# Mutations in a minibinder against a Bacteroidota toxin

Target, a toxin from Bacteroidota: MAKYRLSNTAKEDLIRIHHYGVQKFGLQQADEYFETFFEYFEVIARRPYSFEAVDFIKKGYRRFVCGSDSIYYKVNEQTVDIMAIVGQQDLKNKL

Starting binder: MAKRITRAEALRRAKAIVDAYKKKAGGELSPRTEKFMLDYLADPDQGSPEEVLERIESLEEMAEELAQ

Structure prediction before any mutation:
């Protein structure tokens, strides 16, 4: 069974994304977007090497692009660690 | 000497914060969103005691920002 773990940073990122979504688009849309991330995490866990390696950003990391956000993760032997979720504008400043 | 927040205390504060967030956001959260926030806030064993308190304080600030 494929497994993933969320880092504390990634959990904070999810909550921040929800908060922004509530302010910008309203509660219903923020919830819907928030929930789709969990589908993406399952996809990543099932196919951990299918998405772009981004060693040029940070050694050992891979990236799954979803909308205007990117999910950054590392692959361990039997799990995926979701390390951060970064918005398109934030990429220049966070990594 | 940082003291560990108890699981019961973390849960009480988490429920209060999530309730404030829902009120200021204007409605109910989906069950998954609500559970995620409660689990994130109420797990005193994830991280140092300082990190647990920081998570609680951060969400309190976010809730205060919503209905400005």
């Amino acid at each position: 069974m494929a497994k993933y773990r969320l880092s504390n940073t990634a959990k904070e990122d999810l909550i921040r994304i929800h908060h922004y979504g509530v302010q910008k688009f309203g509660l219903q849309q923020a919830d819907e977007y928030f929930e789709t991330f969990f589908e993406y995490f399952e996809v990543i866990a099932r196919r951990p090497y299918s998405f772009e390696a981004v060693d040029f950003i940070k050694k050992g990391y891979r990236r799954f692009v979803c909308g205007s956000d990117s999910i950054y993760y590392k692959v361990n032997e039997q799990t995926v660690d979701i390390m951060a979720i970064v918005g398109q504008q934030d990429l220049k400043n966070k990594l | 000497m940082a003291k560990r927040i108890t699981r019961a205390e973390a849960l009480r504060r988490a429920k209060a914060i999530v309730d404030a967030y829902k009120k200021k956001a204007g409605g109910e959260l989906s069950p998954r969103t609500e559970k995620f926030m409660l689990d994130y806030l109420a797990d005193p064993d994830q991280g140092s005691p300082e990190e647990v308190l920081e998570r609680i304080e951060s969400l309190e600030e976010m809730a205060e920002e919503l209905a400005q």

All structures and outcomes described here came from computation, and none from experiment.

## p.Arg32Lys and p.Tyr40Trp

The pair p.Arg32Lys and p.Tyr40Trp, in binder helix 2, was predicted to be neutral, leaving the starting design in place. Lysine lay against target Glu35 and Phe38 as arginine had. Tryptophan preserved the packing on target Lys11, Glu12 and Ile15 without tyrosine's hydrogen bond to Glu12, suggesting that this bond was dispensable.

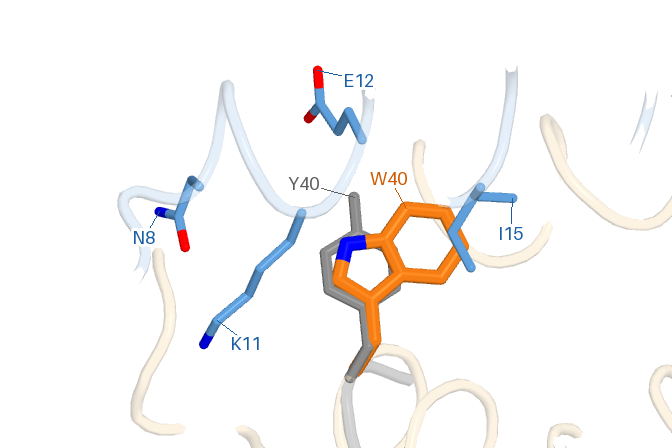
Binder p.Tyr40Trp near target Asn8, Lys11, Glu12 and Ile15, with the old side chain gray, the new one orange and target residues blue. Dashes in these pictures mark polar contacts in a single prediction; some don't hold up in repeat predictions, and the text doesn't count them.

## p.Arg32Val and p.Met37Pro

Combining p.Arg32Val with p.Met37Pro was predicted to be highly deleterious. No reliable complex emerged. In helix 2, the binder's arginine had reached target Glu35 and Phe38, and its methionine His18. Valine is short and proline disrupts helical hydrogen bonding, so either could have been responsible.

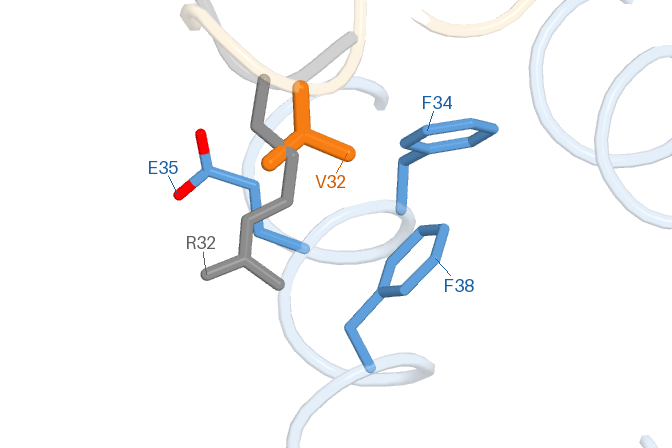
Binder p.Arg32Val beside target Phe34, Glu35 and Phe38.

## p.Tyr21Met and p.Gln46Phe

With p.Tyr21Met and p.Gln46Phe, the mutant was expected to be a much weaker binder. Its placement was uncertain. Tyr21, in binder helix 1, had packed against target His18 and His19, hydrogen-bonding to the former and to the latter's backbone. Methionine offers neither ring nor hydroxyl, although the change at binder Gln46, a loop residue grazing target Asn8 and Lys11, may also have mattered.

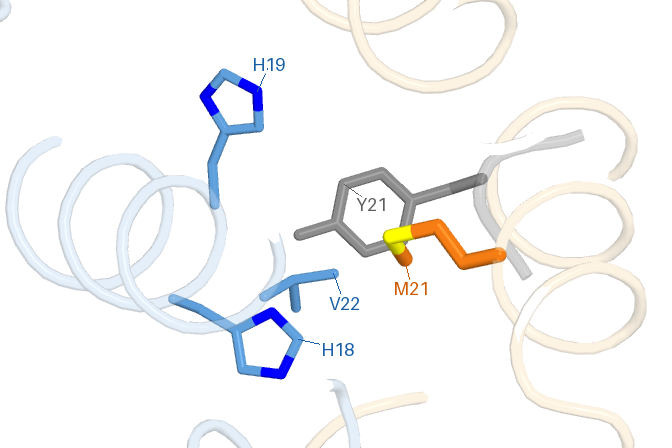
Binder p.Tyr21Met near target His18, His19 and Val22.

## p.Tyr40Phe and p.Glu65Tyr

Together, p.Tyr40Phe and p.Glu65Tyr were predicted to be deleterious. Binder Phe40 retained the packing and added target Asn8, but could not hydrogen-bond to Glu12. In helix 3, Tyr65 gave up glutamate's contact with target His19 and only brushed Gln23. Binder Tyr21 also lost its His18 hydrogen bond and His19 packing, perhaps the greater cost, since Trp40 had managed without the Glu12 bond.

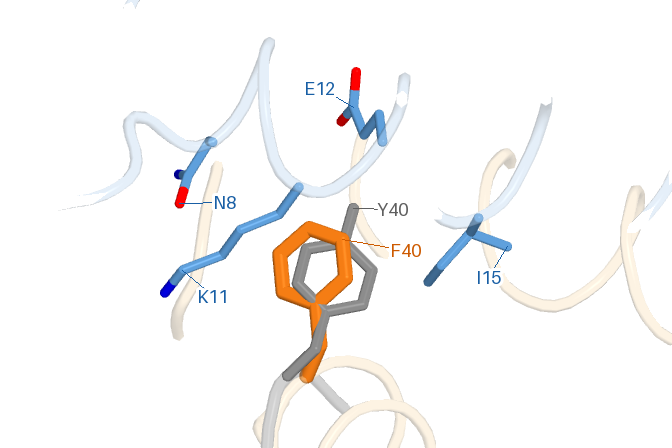
Binder p.Tyr40Phe among target Asn8, Lys11, Glu12 and Ile15.

## p.Ser30His and p.Thr33Arg

The mutations p.Ser30His and p.Thr33Arg were predicted to be severely damaging. The binder could not be placed with confidence. Its loop residue Ser30 had hydrogen-bonded to target Glu35 and, through the backbone, Asp31. Thr33, in binder helix 2, had also bonded to Asp31 while nestling against His18 and Phe34. Larger side chains probably fitted this close polar network poorly.

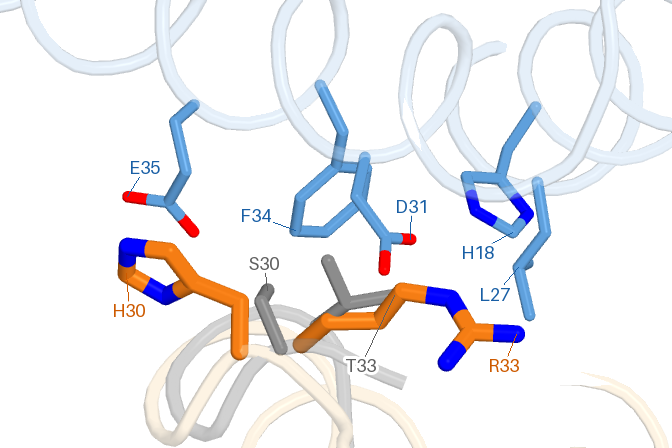
Binder p.Thr33Arg and p.Ser30His with target His18, Leu27, Asp31, Phe34 and Glu35.

## p.Tyr21Asn and p.Ser30Arg

Introducing p.Tyr21Asn and p.Ser30Arg was predicted to be strongly deleterious. There was no dependable binding mode. Asparagine can form hydrogen bonds but lacks the tyrosine ring that had met target His18 and His19. Arginine matched the acidic target Asp31 and Glu35 in charge, yet may have been unable to reproduce serine's short-range geometry.

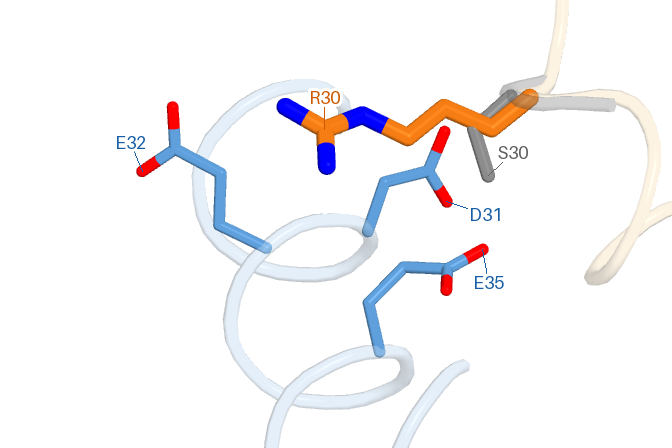
Binder p.Ser30Arg near target Asp31, Glu32 and Glu35.

## p.Thr33Glu and p.Leu66Ile

For p.Thr33Glu with p.Leu66Ile, the expectation was a far weaker binder. The modelled arrangement was unreliable. Glutamate replaced the threonine bonded to target Asp31, plausibly setting like charges against each other. Binder Leu66, in helix 3, had rested on target His19, Val22 and Gln23, and its replacement was chemically milder.

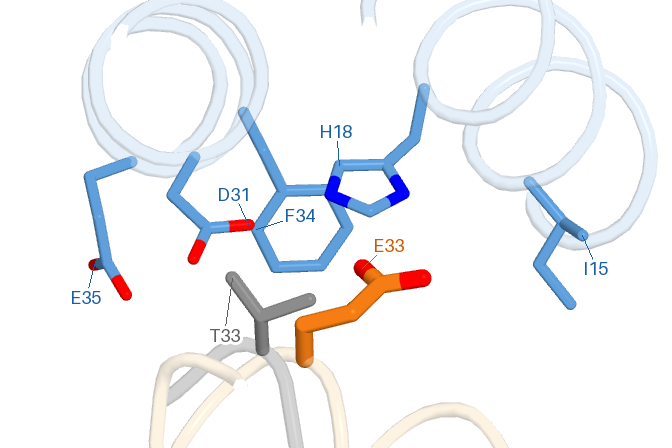
Binder p.Thr33Glu near target Ile15, His18, Asp31, Phe34 and Glu35.

## p.Ala25Phe and p.Gly27His

The mutant carrying p.Ala25Phe and p.Gly27His was expected to be a weaker binder. Phe25, in binder helix 1, contacted target Val22 where alanine had met Leu27. In the following loop, binder His27 leaned on target Leu27 and Gln28, whereas glycine had scarcely touched the target. The added bulk may have displaced the binder, which shifted and lost Tyr21's hydrogen bonds to the target histidines.

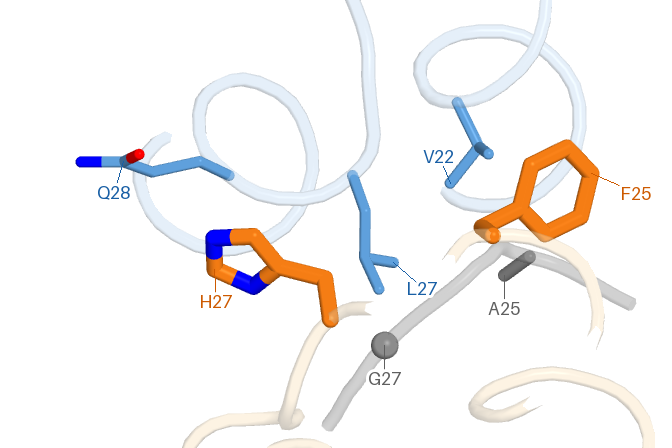
Binder p.Ala25Phe and p.Gly27His beside target Val22, Leu27 and Gln28.

## p.Leu59Met and p.Leu66Trp

In helix 3, p.Leu59Met and p.Leu66Trp were predicted to be tolerated, without displacing the starting design. The binder repositioned: Met59 packed on target Glu12 and Arg16, where leucine had only skimmed Ile15, and Trp66 met Asn93 instead of the His19 patch. Binder Met62 lost its contacts with target Ile15, Arg16 and His19, suggesting that this helix had more than one acceptable placement.

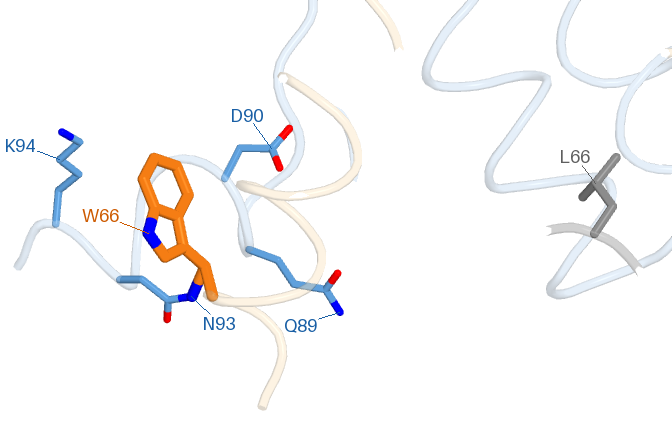
Binder p.Leu66Trp near target Gln89, Asp90, Asn93 and Lys94, with the old binder superimposed on the new pose.

## p.Glu65Ile and p.Leu66Ile

The combination of p.Glu65Ile and p.Leu66Ile was predicted to be neutral, so it was not retained. The binder shifted, and neither isoleucine held a lasting target contact, whereas both original residues had touched target His19. Those contacts appeared expendable, which pointed to p.Thr33Glu as the likelier problem in the earlier Ile66 mutant.

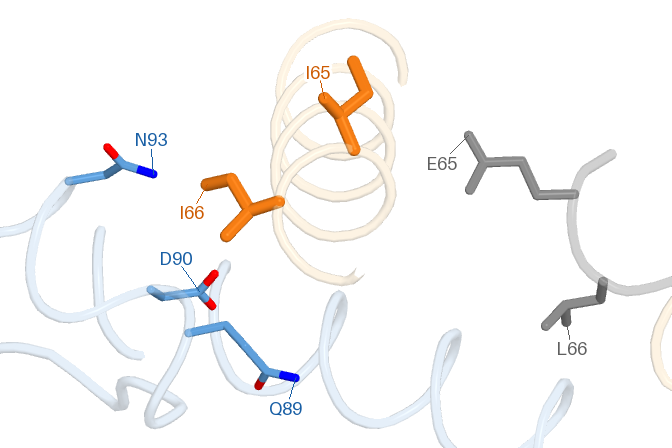
Binder p.Leu66Ile and p.Glu65Ile with target Gln89, Asp90 and Asn93, the old binder overlaid on the new pose.

## p.Arg32Leu and p.Met62Arg

Pairing p.Arg32Leu with p.Met62Arg was predicted to be beneficial, and this mutant became the best design so far. Binder Leu32 kept the packing on target Glu35 and Phe38, offering the aromatic ring a wholly nonpolar partner. Arg62, in helix 3, abandoned methionine's contacts with target Ile15, Arg16 and His19 and only grazed Asn93. Binder Met37 gained target Ile15, Gln46 hydrogen-bonded to Asn8, and Arg55 packed on Glu12. Neither mutation could be credited alone.

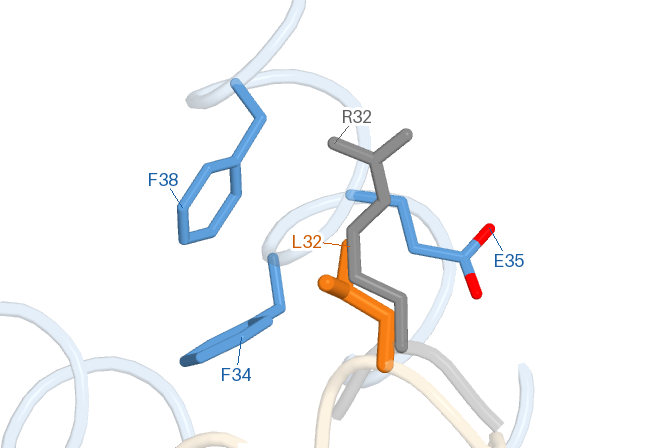
Binder p.Arg32Leu beside target Phe34, Glu35 and Phe38.

## p.Phe36Val and p.Leu59Phe

Against this new reference, p.Phe36Val and p.Leu59Phe were predicted to be damaging. Phe36, in binder helix 2, had reached target Leu6, Lys11, Leu14, Ile15, Phe34 and Phe38. Valine lost Leu6, Leu14 and Ile15, probably underfilling this largely hydrophobic pocket. Binder Phe59 packed on Ile15 where leucine had brushed Glu12 and Arg16, but the binder moved and its Arg55 lost a salt bridge to target Glu12.

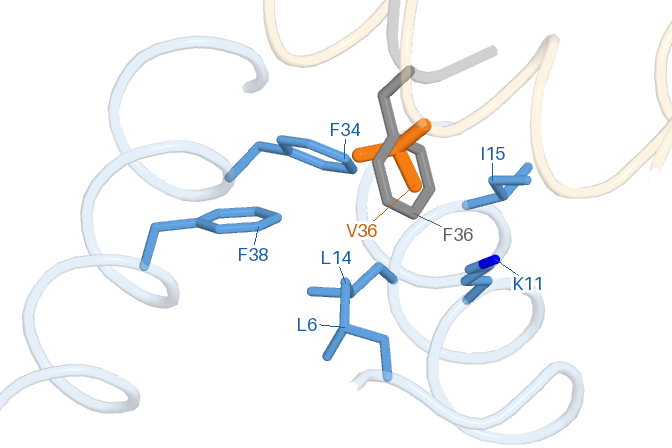
Binder p.Phe36Val among target Leu6, Lys11, Leu14, Ile15, Phe34 and Phe38.

## p.Glu54Arg and p.Ser58Arg

Adding p.Glu54Arg and p.Ser58Arg was predicted to be advantageous, and both were carried forward in the new best design so far. Neither helix 3 position touched the target consistently, before or after. Binder Ala25 gained packing on target Val22, and Leu59 on Glu12. The effect was presumably indirect, perhaps electrostatic, as the mutated residues had no contacts to explain it.

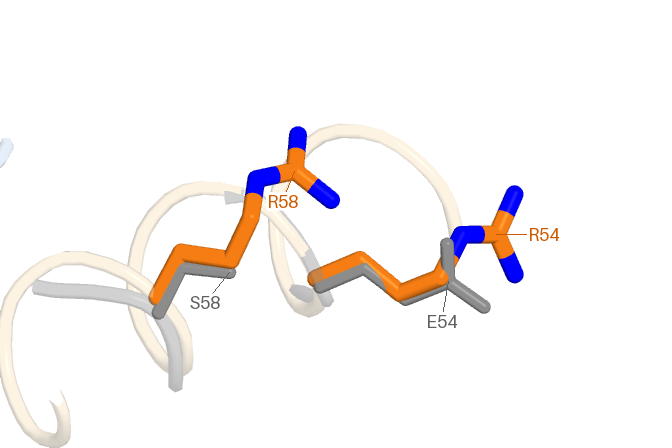
Binder p.Glu54Arg and p.Ser58Arg, with no target residue close enough to be drawn.

## p.Tyr21Ala and p.Gln46Asp

Relative to that design, p.Tyr21Ala and p.Gln46Asp were predicted to be highly damaging. No trustworthy complex was obtained. Alanine removed the ring and hydroxyl that had engaged target His18 and His19. Aspartate put a negative charge in the binder loop bordering target Asn8 and Glu12, where repulsion could have contributed.

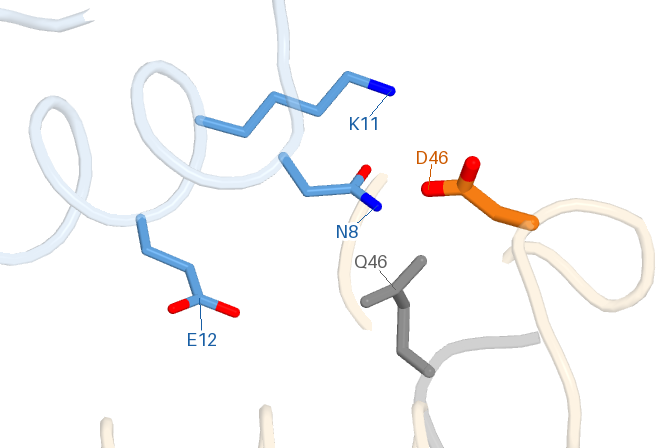
Binder p.Gln46Asp near target Asn8, Lys11 and Glu12, with the mutant overlaid on the earlier design's pose.

## p.Leu32Val and p.Ala63Val

With p.Leu32Val and p.Ala63Val came the expectation of a much weaker binder. Binder Val32 still met target Glu35 but no longer Phe38, which arginine, lysine and leucine had all reached. In helix 3, Val63 packed on target Arg16 where alanine had made no stable contact. Both Val32 mutants fared poorly, consistent with insufficient reach, though each carried another mutation.

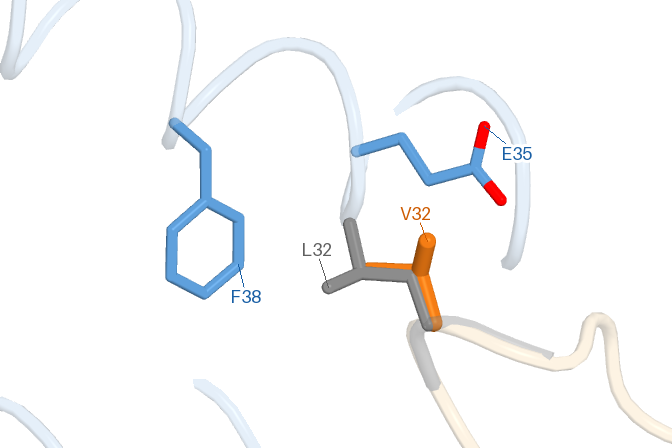
Binder p.Leu32Val beside target Glu35 and Phe38.

## p.Ala25Leu and p.Leu32Phe

The mutations p.Ala25Leu and p.Leu32Phe were predicted to be markedly deleterious. Binder Phe32 added target Phe34 to the existing Glu35 and Phe38 contacts, while Leu25 kept target Val22 but lost Leu27, a loss also seen with Phe25. Crowding at either position was possible, though the contacts alone did not account for so large a decline.

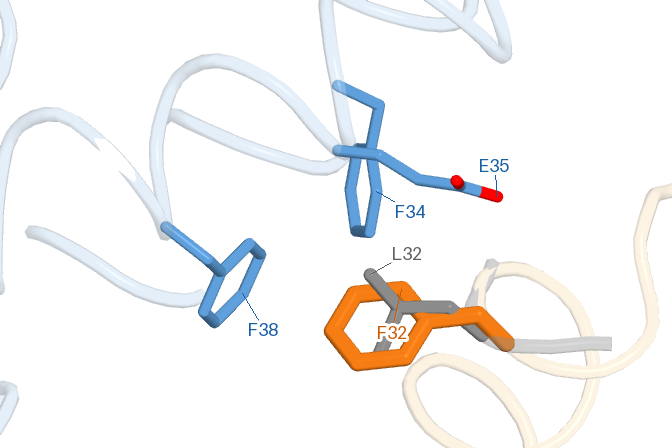
Binder p.Leu32Phe against target Phe34, Glu35 and Phe38.

## p.Glu28Trp and p.Gln46Asn

In the binder loops, p.Glu28Trp and p.Gln46Asn were predicted to be severely damaging. Tryptophan, like glutamate, only skirted target Leu27 and Asp31. Asparagine hydrogen-bonded to target Asn8, which glutamine had merely brushed, while binder Ala25 lost target Val22. These modest changes left the size of the setback unexplained.

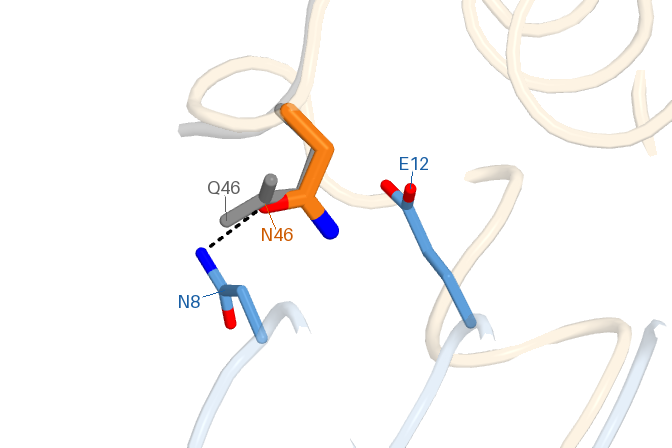
Binder p.Gln46Asn near target Asn8 and Glu12.

## p.Leu53Ser and p.Arg55Trp

Combining p.Leu53Ser and p.Arg55Trp in helix 3 gave what was expected to be a far weaker binder. Tryptophan could not preserve arginine's salt bridge to target Glu12 and made only glancing contact there and at Asn8. The binder shifted, and its Ile56 lost target Glu12 and Ile15. Position 53 had no persistent target contact either way, but serine might have loosened the binder's own fold.

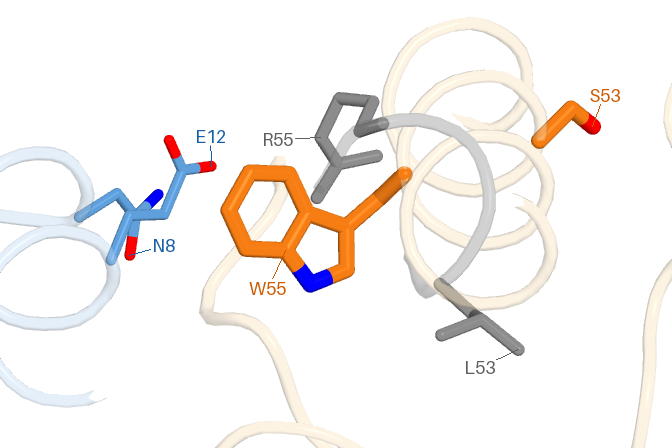
Binder p.Arg55Trp and p.Leu53Ser with target Asn8 and Glu12, the old binder superimposed on the new pose.

## The final design

The best design overall carried p.Arg32Leu, p.Glu54Arg, p.Ser58Arg and p.Met62Arg. It was expected to be a much stronger binder than the starting design, and its interface was modelled with confidence.

Final binder: MAKRITRAEALRRAKAIVDAYKKKAGGELSPLTEKFMLDYLADPDQGSPEEVLRRIERLEERAEELAQ

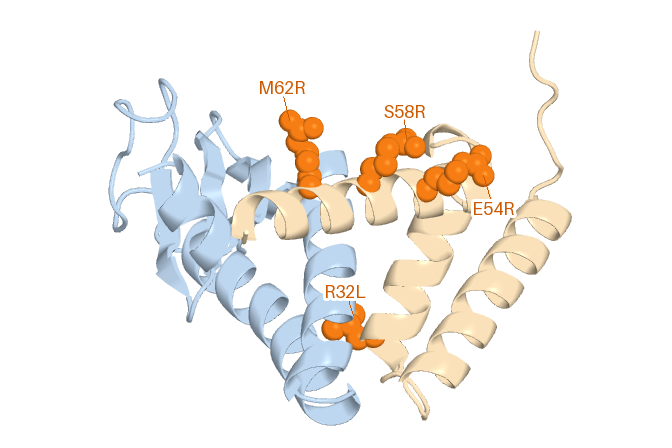
The final complex, with the target pale blue, the binder pale orange and side chains that differ from the start as orange spheres.

## What the predictions favored

Because mutations came in pairs, preferences at single positions remained inferences. In binder helix 2, the predictions favored a large aromatic, Phe36, in the target pocket lined by Leu6, Leu14, Ile15, Phe34 and Phe38. They also favored Leu32 reaching target Phe38, Met37 against Ile15 and His18, and an aromatic at 40 over Lys11, Glu12 and Ile15, with tryptophan tolerated in place of tyrosine.

Around this core, the preferred binder had Tyr21 against the target histidines, a small Ala25 beside target Val22 and Leu27, and compact hydroxyl side chains at 30 and 33 facing target Asp31 and Glu35. In helix 3, binder Arg55 paired with target Glu12, Ile56 packed on Glu12, Ile15 and Arg16, and Glu60 hydrogen-bonded to His19. Arginines at binder positions 54, 58 and 62 accompanied the gains with little or no direct contact, while 65 and 66 accepted some variation.

The predictions argued against replacing binder Tyr21, Gln46 or Arg55, shrinking Phe36, enlarging positions 25, 30 or 33, placing valine or phenylalanine at 32, and putting proline into helix 2.